# Fitting a nanobody to the loops and helices of a Kazal inhibitor

A surface made largely of loops poses a mixed chemical problem. Its nonpolar side chains offer something to bury, while its exposed backbone needs hydrogen-bond partners to replace any water a binder displaces. The target here, zebrafish serine peptidase inhibitor, Kazal type 2, tandem duplicate 5, presented such loops alongside short stretches of helix.

Target sequence: MLAQIVLLLCLSVMATADDDCPLVPNCSRYHLPYCTKEHMPVCGTDGITYANECDLCAKMFEEKRNIILISKRGEC

Starting nanobody: QVQLQESGGGLVQAGGSLRLSCKASGIILEDYMTTWYRQAPGKERELVALIWGEGLTYTVDSVKGRFTISRDNVQNTVYLEMNNLKPEDTAVYYCNAQLFGVPLNYWGQGTQVTVSS

Computed backbone of the complex, before any changes:
């Protein structure tokens, strides 16, 4: 289940490379809004660096105003 | 007991249109992030579009302007309207629903879309 969601999920229009193919975060794996302090940064499609995927998910969960995908692993 | 049922696929000529449906039973899709993925033969499954919350949507650039995701909360159904179809859109389309902060994640069985040139 989890591995299927994390599959390299980019449309075949990969001519523009991975930077244009965001990843859908797996927000069901966490007990939101509670996140560990694990440092595994991700760059959101909103241009914000999150300390980890859980923090990105928590922001979406709390605000419910914007969809935030992962534009890349690591810092923006 | 929880089921996502995709429908609306089929064979269509290039330039044509289809509307895919993902009808849910056992859950209320309004509470879920619902995502359409597709998988072509020999390829990995890919994101197409998703809908969440009060109707927030995201559609990948390669199909933006051609595909539209929407949700009907009365029918408990999420749609993918596909216009100006191209042979490269040929794939099995899958519906996925995930609930934030709870380990509830469901997949449908997929519906075949074949676009002939």
């Amino acid at each position: 289940m989890l591995a299927q969601i994390v599959l390299l999920l980019c449309l075949s229009v990969m001519a523009t490379a991975d930077d244009d193919c965001p990843l859908v975060p797996n927000c069901s794996r966490y007990h939101l809004p509670y996140c560990t302090k694990e440092h595994m940064p991700v760059c959101g499609t909103d241009g914000i660096t999150y300390a980890n995927e859980c923090d990105l998910c928590a922001k979406m969960f709390e605000e419910k105003r914007n969809i935030i995908l992962i534009s890349k692993r690591g810092e923006c | 007991q929880v089921q996502l049922q995709e429908s609306g696929g089929g064979l269509v000529q290039a330039g044509g249109s289809l509307r895919l449906s993902c009808k849910a039973s056992g859950i209320i899709l309004e509470d879920y992030m619902t995502t359409w993925y597709r998988q072509a033969p020999g390829k990995e499954r890919e994101l197409v579009a998703l809908i969440w919350g009060e109707g927030l949507t995201y559609t990948v650039d390669s199909v933006k302007g051609r595909f539209t995701i929407s949700r009907d909360n009365v029918q408990n159904t999420v749609y993918l309207e596909m216009n100006n179809l191209k042979p490269e859109d040929t794939a099995v389309y899958y519906c996925n629903a995930q609930l934030f902060g709870v380990p509830l994640n469901y997949w449908g069985q997929g519906t075949q879309v074949t676009v002939s040139s």

All structures and outcomes were computed by prediction, not measured. Residues are numbered sequentially along each chain, without an antibody numbering scheme. Each trial edited the best design so far, called the template, and was compared with it.

## The hydrophobic contacts of CDR2 and CDR3

The first trial, L50Q in CDR2, was predicted to bind far worse. The binder's L50 had rested against the target's V24, I67 and L69, whereas the glutamine variant could not be placed reliably. Burying an amide among three aliphatic side chains would probably cost its hydrogen bonds to water and return little.

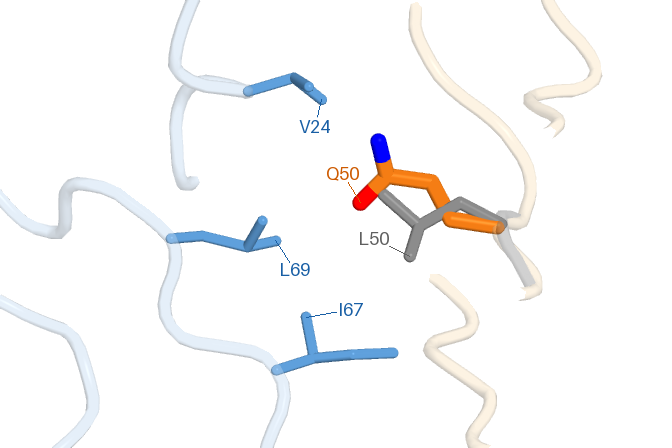
L50Q laid onto the earlier pose near V24, I67 and L69, with the old side chain gray, the new one orange and target residues blue. Dashes in these pictures mark polar contacts in a single prediction; the discussion ignores those that don't recur across predictions.

Y58F in CDR2, together with F100L in CDR3, gave a better predicted binder and became the template. Without its hydroxyl, residue 58 kept the target's P22 and L69 but lost I67 in this model. The leucine at 100 retained target residues C27, M60 and F61 while giving up L32. The shorter contact list did not explain the gain, and neither edit could take the credit alone.

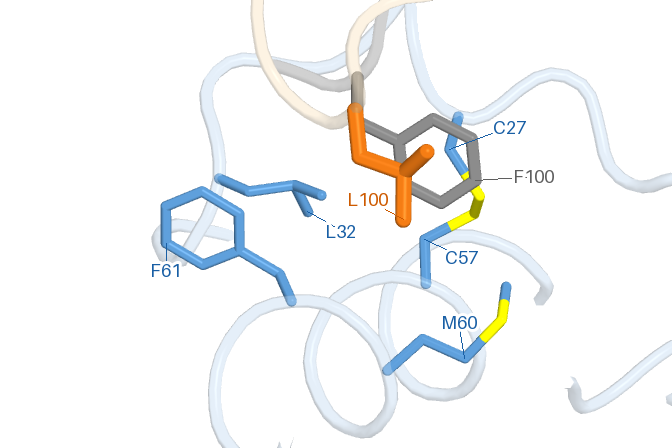
F100L beside the target's C27, L32, C57, M60 and F61.

Pairing Q98E with G101L in CDR3 made predicted affinity much lower, leaving no dependable pose. The binder's Q98 had hydrogen-bonded to the target backbone at P25, C27 and S28, and G101 had made a backbone-to-backbone bond with C27. Glutamate lacks glutamine's donor group, and leucine restricts a backbone that glycine leaves flexible, so either edit could have disrupted these bonds.

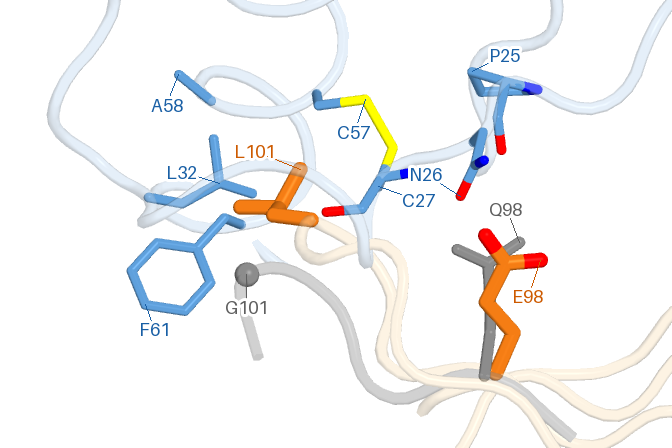
G101L and Q98E laid onto the earlier pose, near target residues including P25, N26, C27 and F61.

## Across the three CDRs

M33V in CDR1 was predicted to weaken binding sharply. The methionine had touched the target's M60, but with valine the complex had no convincing arrangement. A short, branched side chain may have been unable to reach as far.

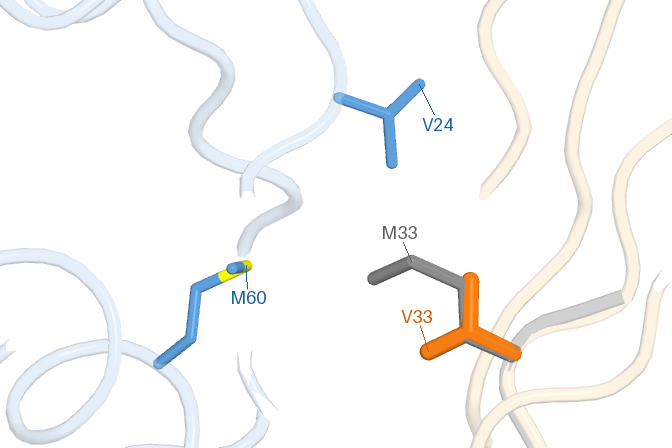
M33V laid onto the earlier pose beside the target's V24 and M60.

The combination of L50V and G101D underperformed in silico. Valine held only the target's I67, losing V24 and L69, while the aspartate lay against F61 without glycine's backbone bond to C27. The binder's framework residue L47 gained a contact with the target's P22, apparently too little to compensate.

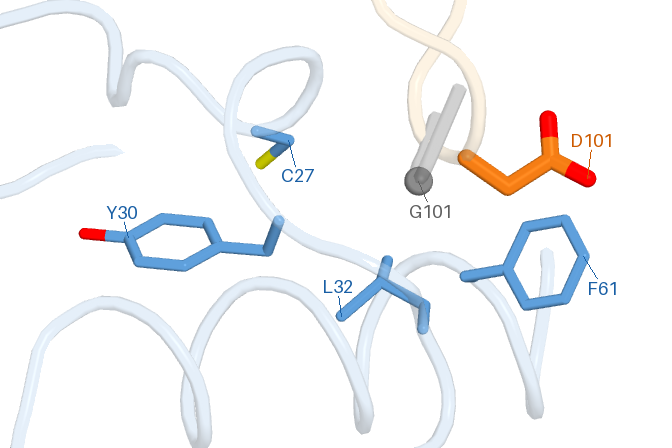
G101D with the target's C27, Y30, L32 and F61.

With L56E and P103L, the nanobody was a much poorer predicted binder and had no trustworthy pose. Its L56 had lain along the target's R65, N66 and I67, while P103 had only grazed S28. Glutamate might seem a natural partner for arginine, but losing leucine's nonpolar surface may have mattered more. The proline replacement could also have altered CDR3.

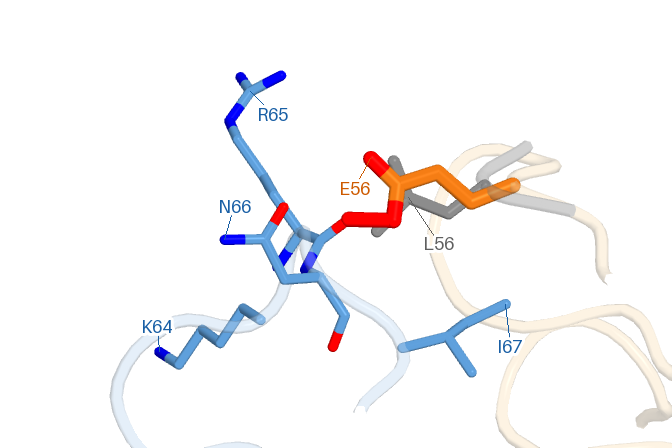
L56E next to the target's K64, R65, N66 and I67.

Q98H alone was predicted to bind far worse. Glutamine's bonds to the target backbone at P25, C27 and S28 gave way to an uncertain placement of the whole binder. Histidine can also donate and accept hydrogen bonds, but its rigid ring probably could not match the reach and geometry of the amide.

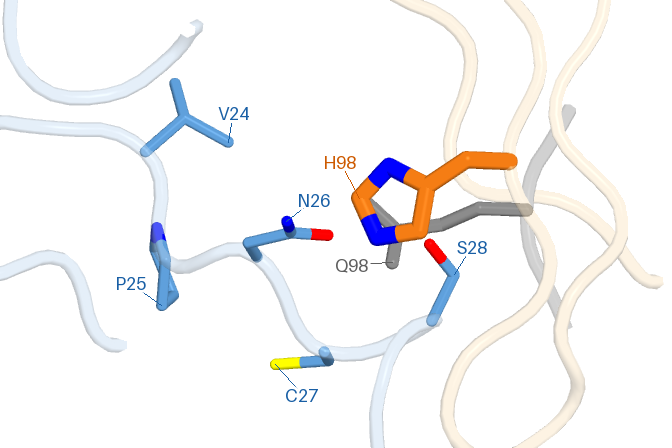
Q98H beside the target's V24, P25, N26, C27 and S28.

Predicted affinity was higher with Y32F in CDR1, and the edit was carried forward. Neither ring made a consistent contact with the target, so the contacts offered no explanation. Removing the hydroxyl may have influenced how the loop sat.

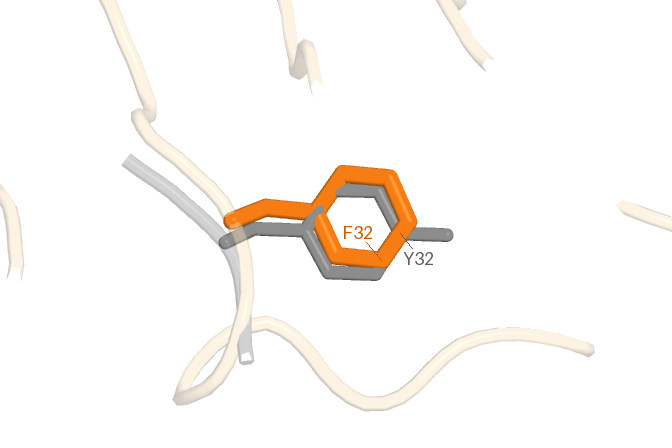
Y32F, with no target residue close enough to be drawn.

## The CDR2 face and the CDR3 rim

L50F underperformed badly in silico. Where leucine had fitted against the target's V24, I67 and L69, phenylalanine yielded no reliable complex. The ring was hydrophobic but perhaps too bulky or too flat, suggesting that this patch selected for shape as well.

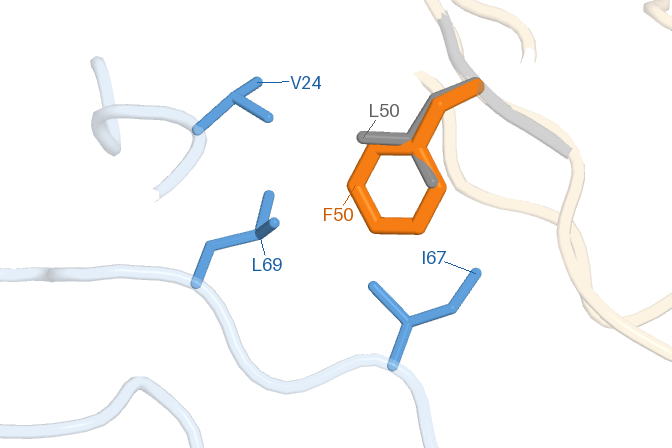
L50F laid onto the earlier pose among the target's V24, I67 and L69.

N105R in CDR3 made a poorer predicted binder. Asparagine had hydrogen-bonded to the target's S28, whereas arginine merely brushed N26 and S28. The longer side chain probably put its polar groups out of position for that bond.

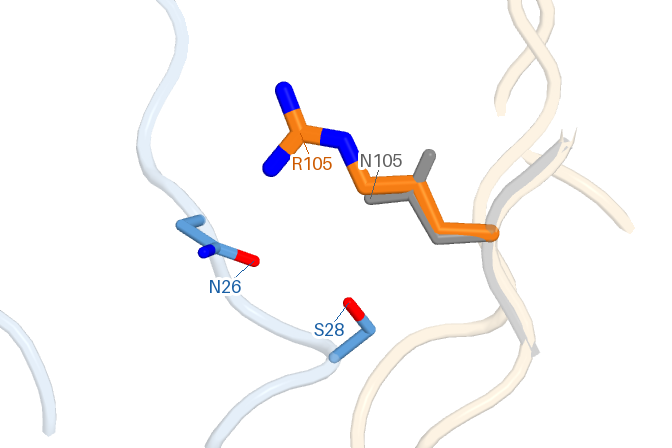
N105R near the target's N26 and S28, with the old binder laid onto the new pose.

L56I was predicted to weaken binding. Isoleucine kept the target's R65 and I67 but dropped N66. The two side chains are isomers, so branching closer to the backbone seemed enough to spoil the fit along this loop.

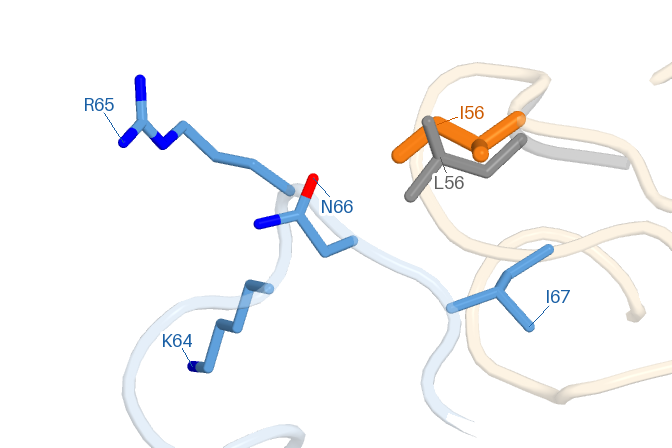
L56I alongside the target's K64, R65, N66 and I67.

D31E and N105D together lowered predicted affinity. The binder's residue 31 had no lasting target contact in either form. At 105, aspartate lost the bond to the target's S28 and only skimmed that residue and N26. This suggested a need for the neutral amide, although D31E may have contributed.

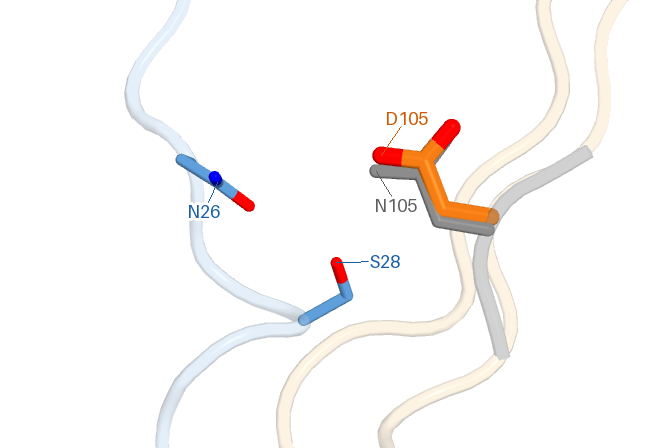
N105D near the target's N26 and S28.

The L56Y variant was predicted to bind much worse. Like isoleucine, tyrosine met the target's R65 and I67 and missed N66. Those shared contacts did not account for the larger penalty, though the ring may have been harder to accommodate.

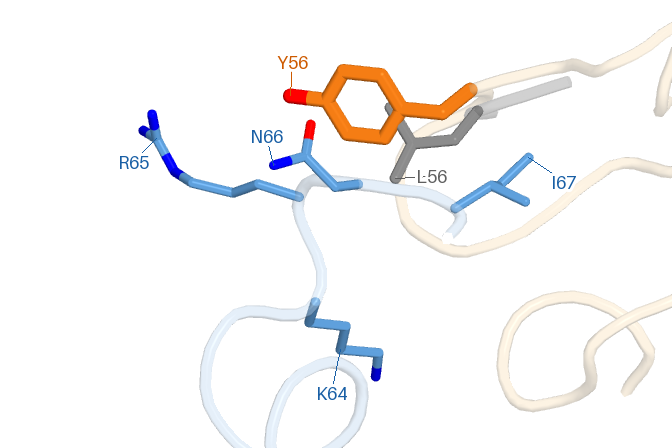
L56Y alongside the target's K64, R65, N66 and I67.

L50V combined with P103L underperformed the template in silico. Valine again reached only the target's I67. Leucine at 103 gained a backbone bond with the target's S28 and a contact with R29, and the binder's D61 no longer sat near the like-charged target residue D20. These apparent benefits did not rescue the pair. Both valine variants had lost V24 and L69, making L50V the likely liability, though it was never tested alone.

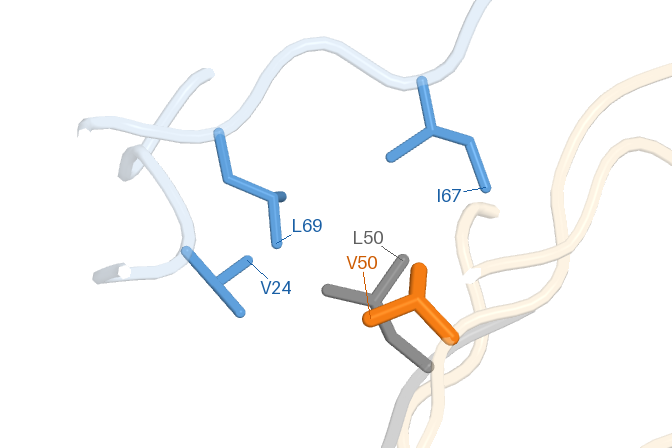
L50V with the target's V24, I67 and L69.

## Around the CDR3 contact with C27

L99F left predicted binding essentially unchanged and was not kept. Both side chains made only glancing contact with the target's C27 and S28, so the added bulk seemed to find nothing to bury.

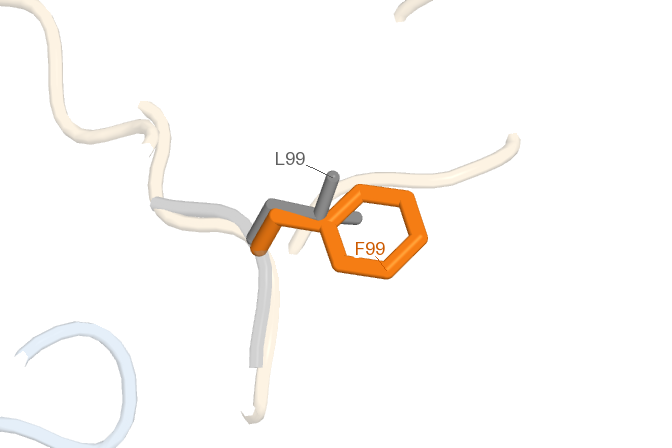
L99F, with no target residue close enough to be drawn.

Predicted affinity fell steeply for L50D with L100Y, and no credible pose emerged. The two leucines had covered the target's V24, I67 and L69, and its C27, M60 and F61, respectively. One edit brought a charge to a greasy patch and the other a large ring bearing a hydroxyl. Either could have been responsible.

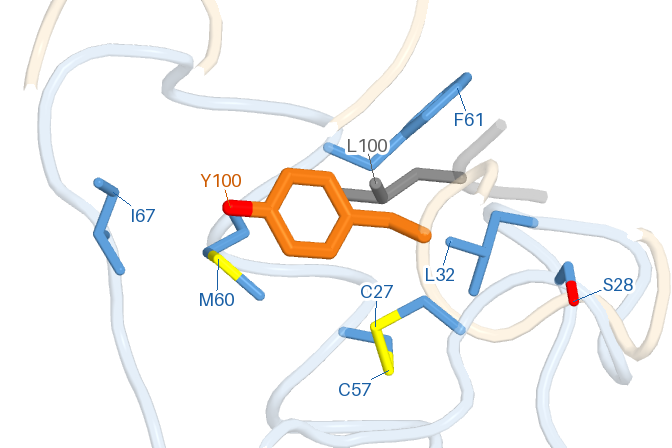
L100Y laid onto the earlier pose, near target residues including C27, L32, M60 and F61.

L100F with N105D gave a far poorer predicted binder. The restored phenylalanine added the target's L32 to C27, M60 and F61, but aspartate again lost the bond to S28, and the binder's M33 left the target's M60. The ring may have crowded out that methionine. The drop was larger than in the earlier N105D pair, consistent with a preference for leucine at 100 without isolating it.

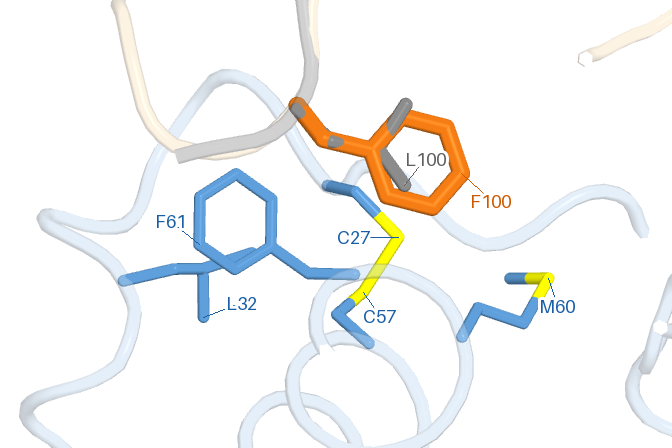
L100F beside the target's C27, L32, C57, M60 and F61.

L99K was predicted to strengthen binding and became the template. Lysine touched the target's C27 and S28 as lightly as leucine had, so no new contact explained the gain. If this position faced solvent, a charged side chain may have suited it better than either leucine or phenylalanine.

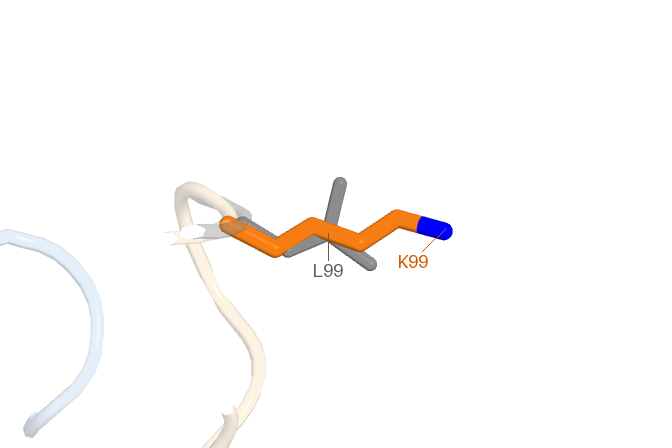
L99K, with no target residue close enough to be drawn.

## What this target wants from a binder

The best design carried Y32F, Y58F, L99K and F100L. It was predicted to bind far better than the starting nanobody, with moderate confidence in the modelled interface.

Final nanobody: QVQLQESGGGLVQAGGSLRLSCKASGIILEDFMTTWYRQAPGKERELVALIWGEGLTFTVDSVKGRFTISRDNVQNTVYLEMNNLKPEDTAVYYCNAQKLGVPLNYWGQGTQVTVSS

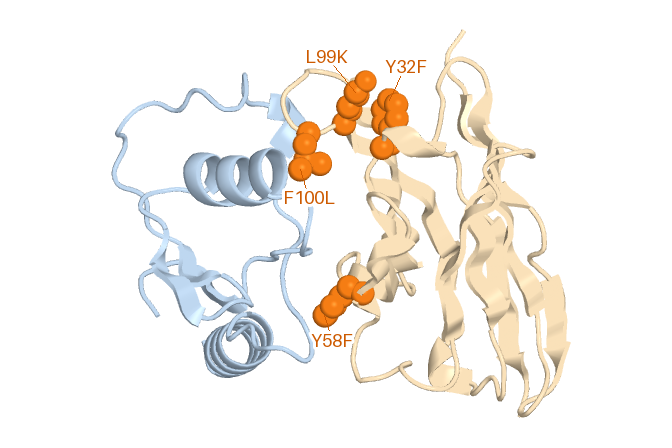
The final complex, with the target pale blue, the binder pale orange and side chains that differ from the start shown as orange spheres.

The predictions favored closely fitted nonpolar side chains: the binder's L50 against the target's V24, I67 and L69, its L56 along R65, N66 and I67, and its M33 against M60. Binder residues F58, over P22, I67 and L69, and L100, over C27, M60 and F61, were favored as a pair. L47 and W52 also met the target's V24 and I67, respectively, but were never varied.

For the target's P25 to S28 stretch, the models favored precise hydrogen bonding, with the binder's glutamine at 98, asparagine at 105 and probably glycine at 101. At the margins of the contact surface or beyond, they preferred lysine at 99 and phenylalanine at 32, for reasons that remained uncertain.

The predictions argued against polar or aromatic replacements for L50, a different shape at L56, a shorter residue at M33, and giving up the amides at 98 and 105. Extra bulk and extra contacts did not reliably raise predicted affinity.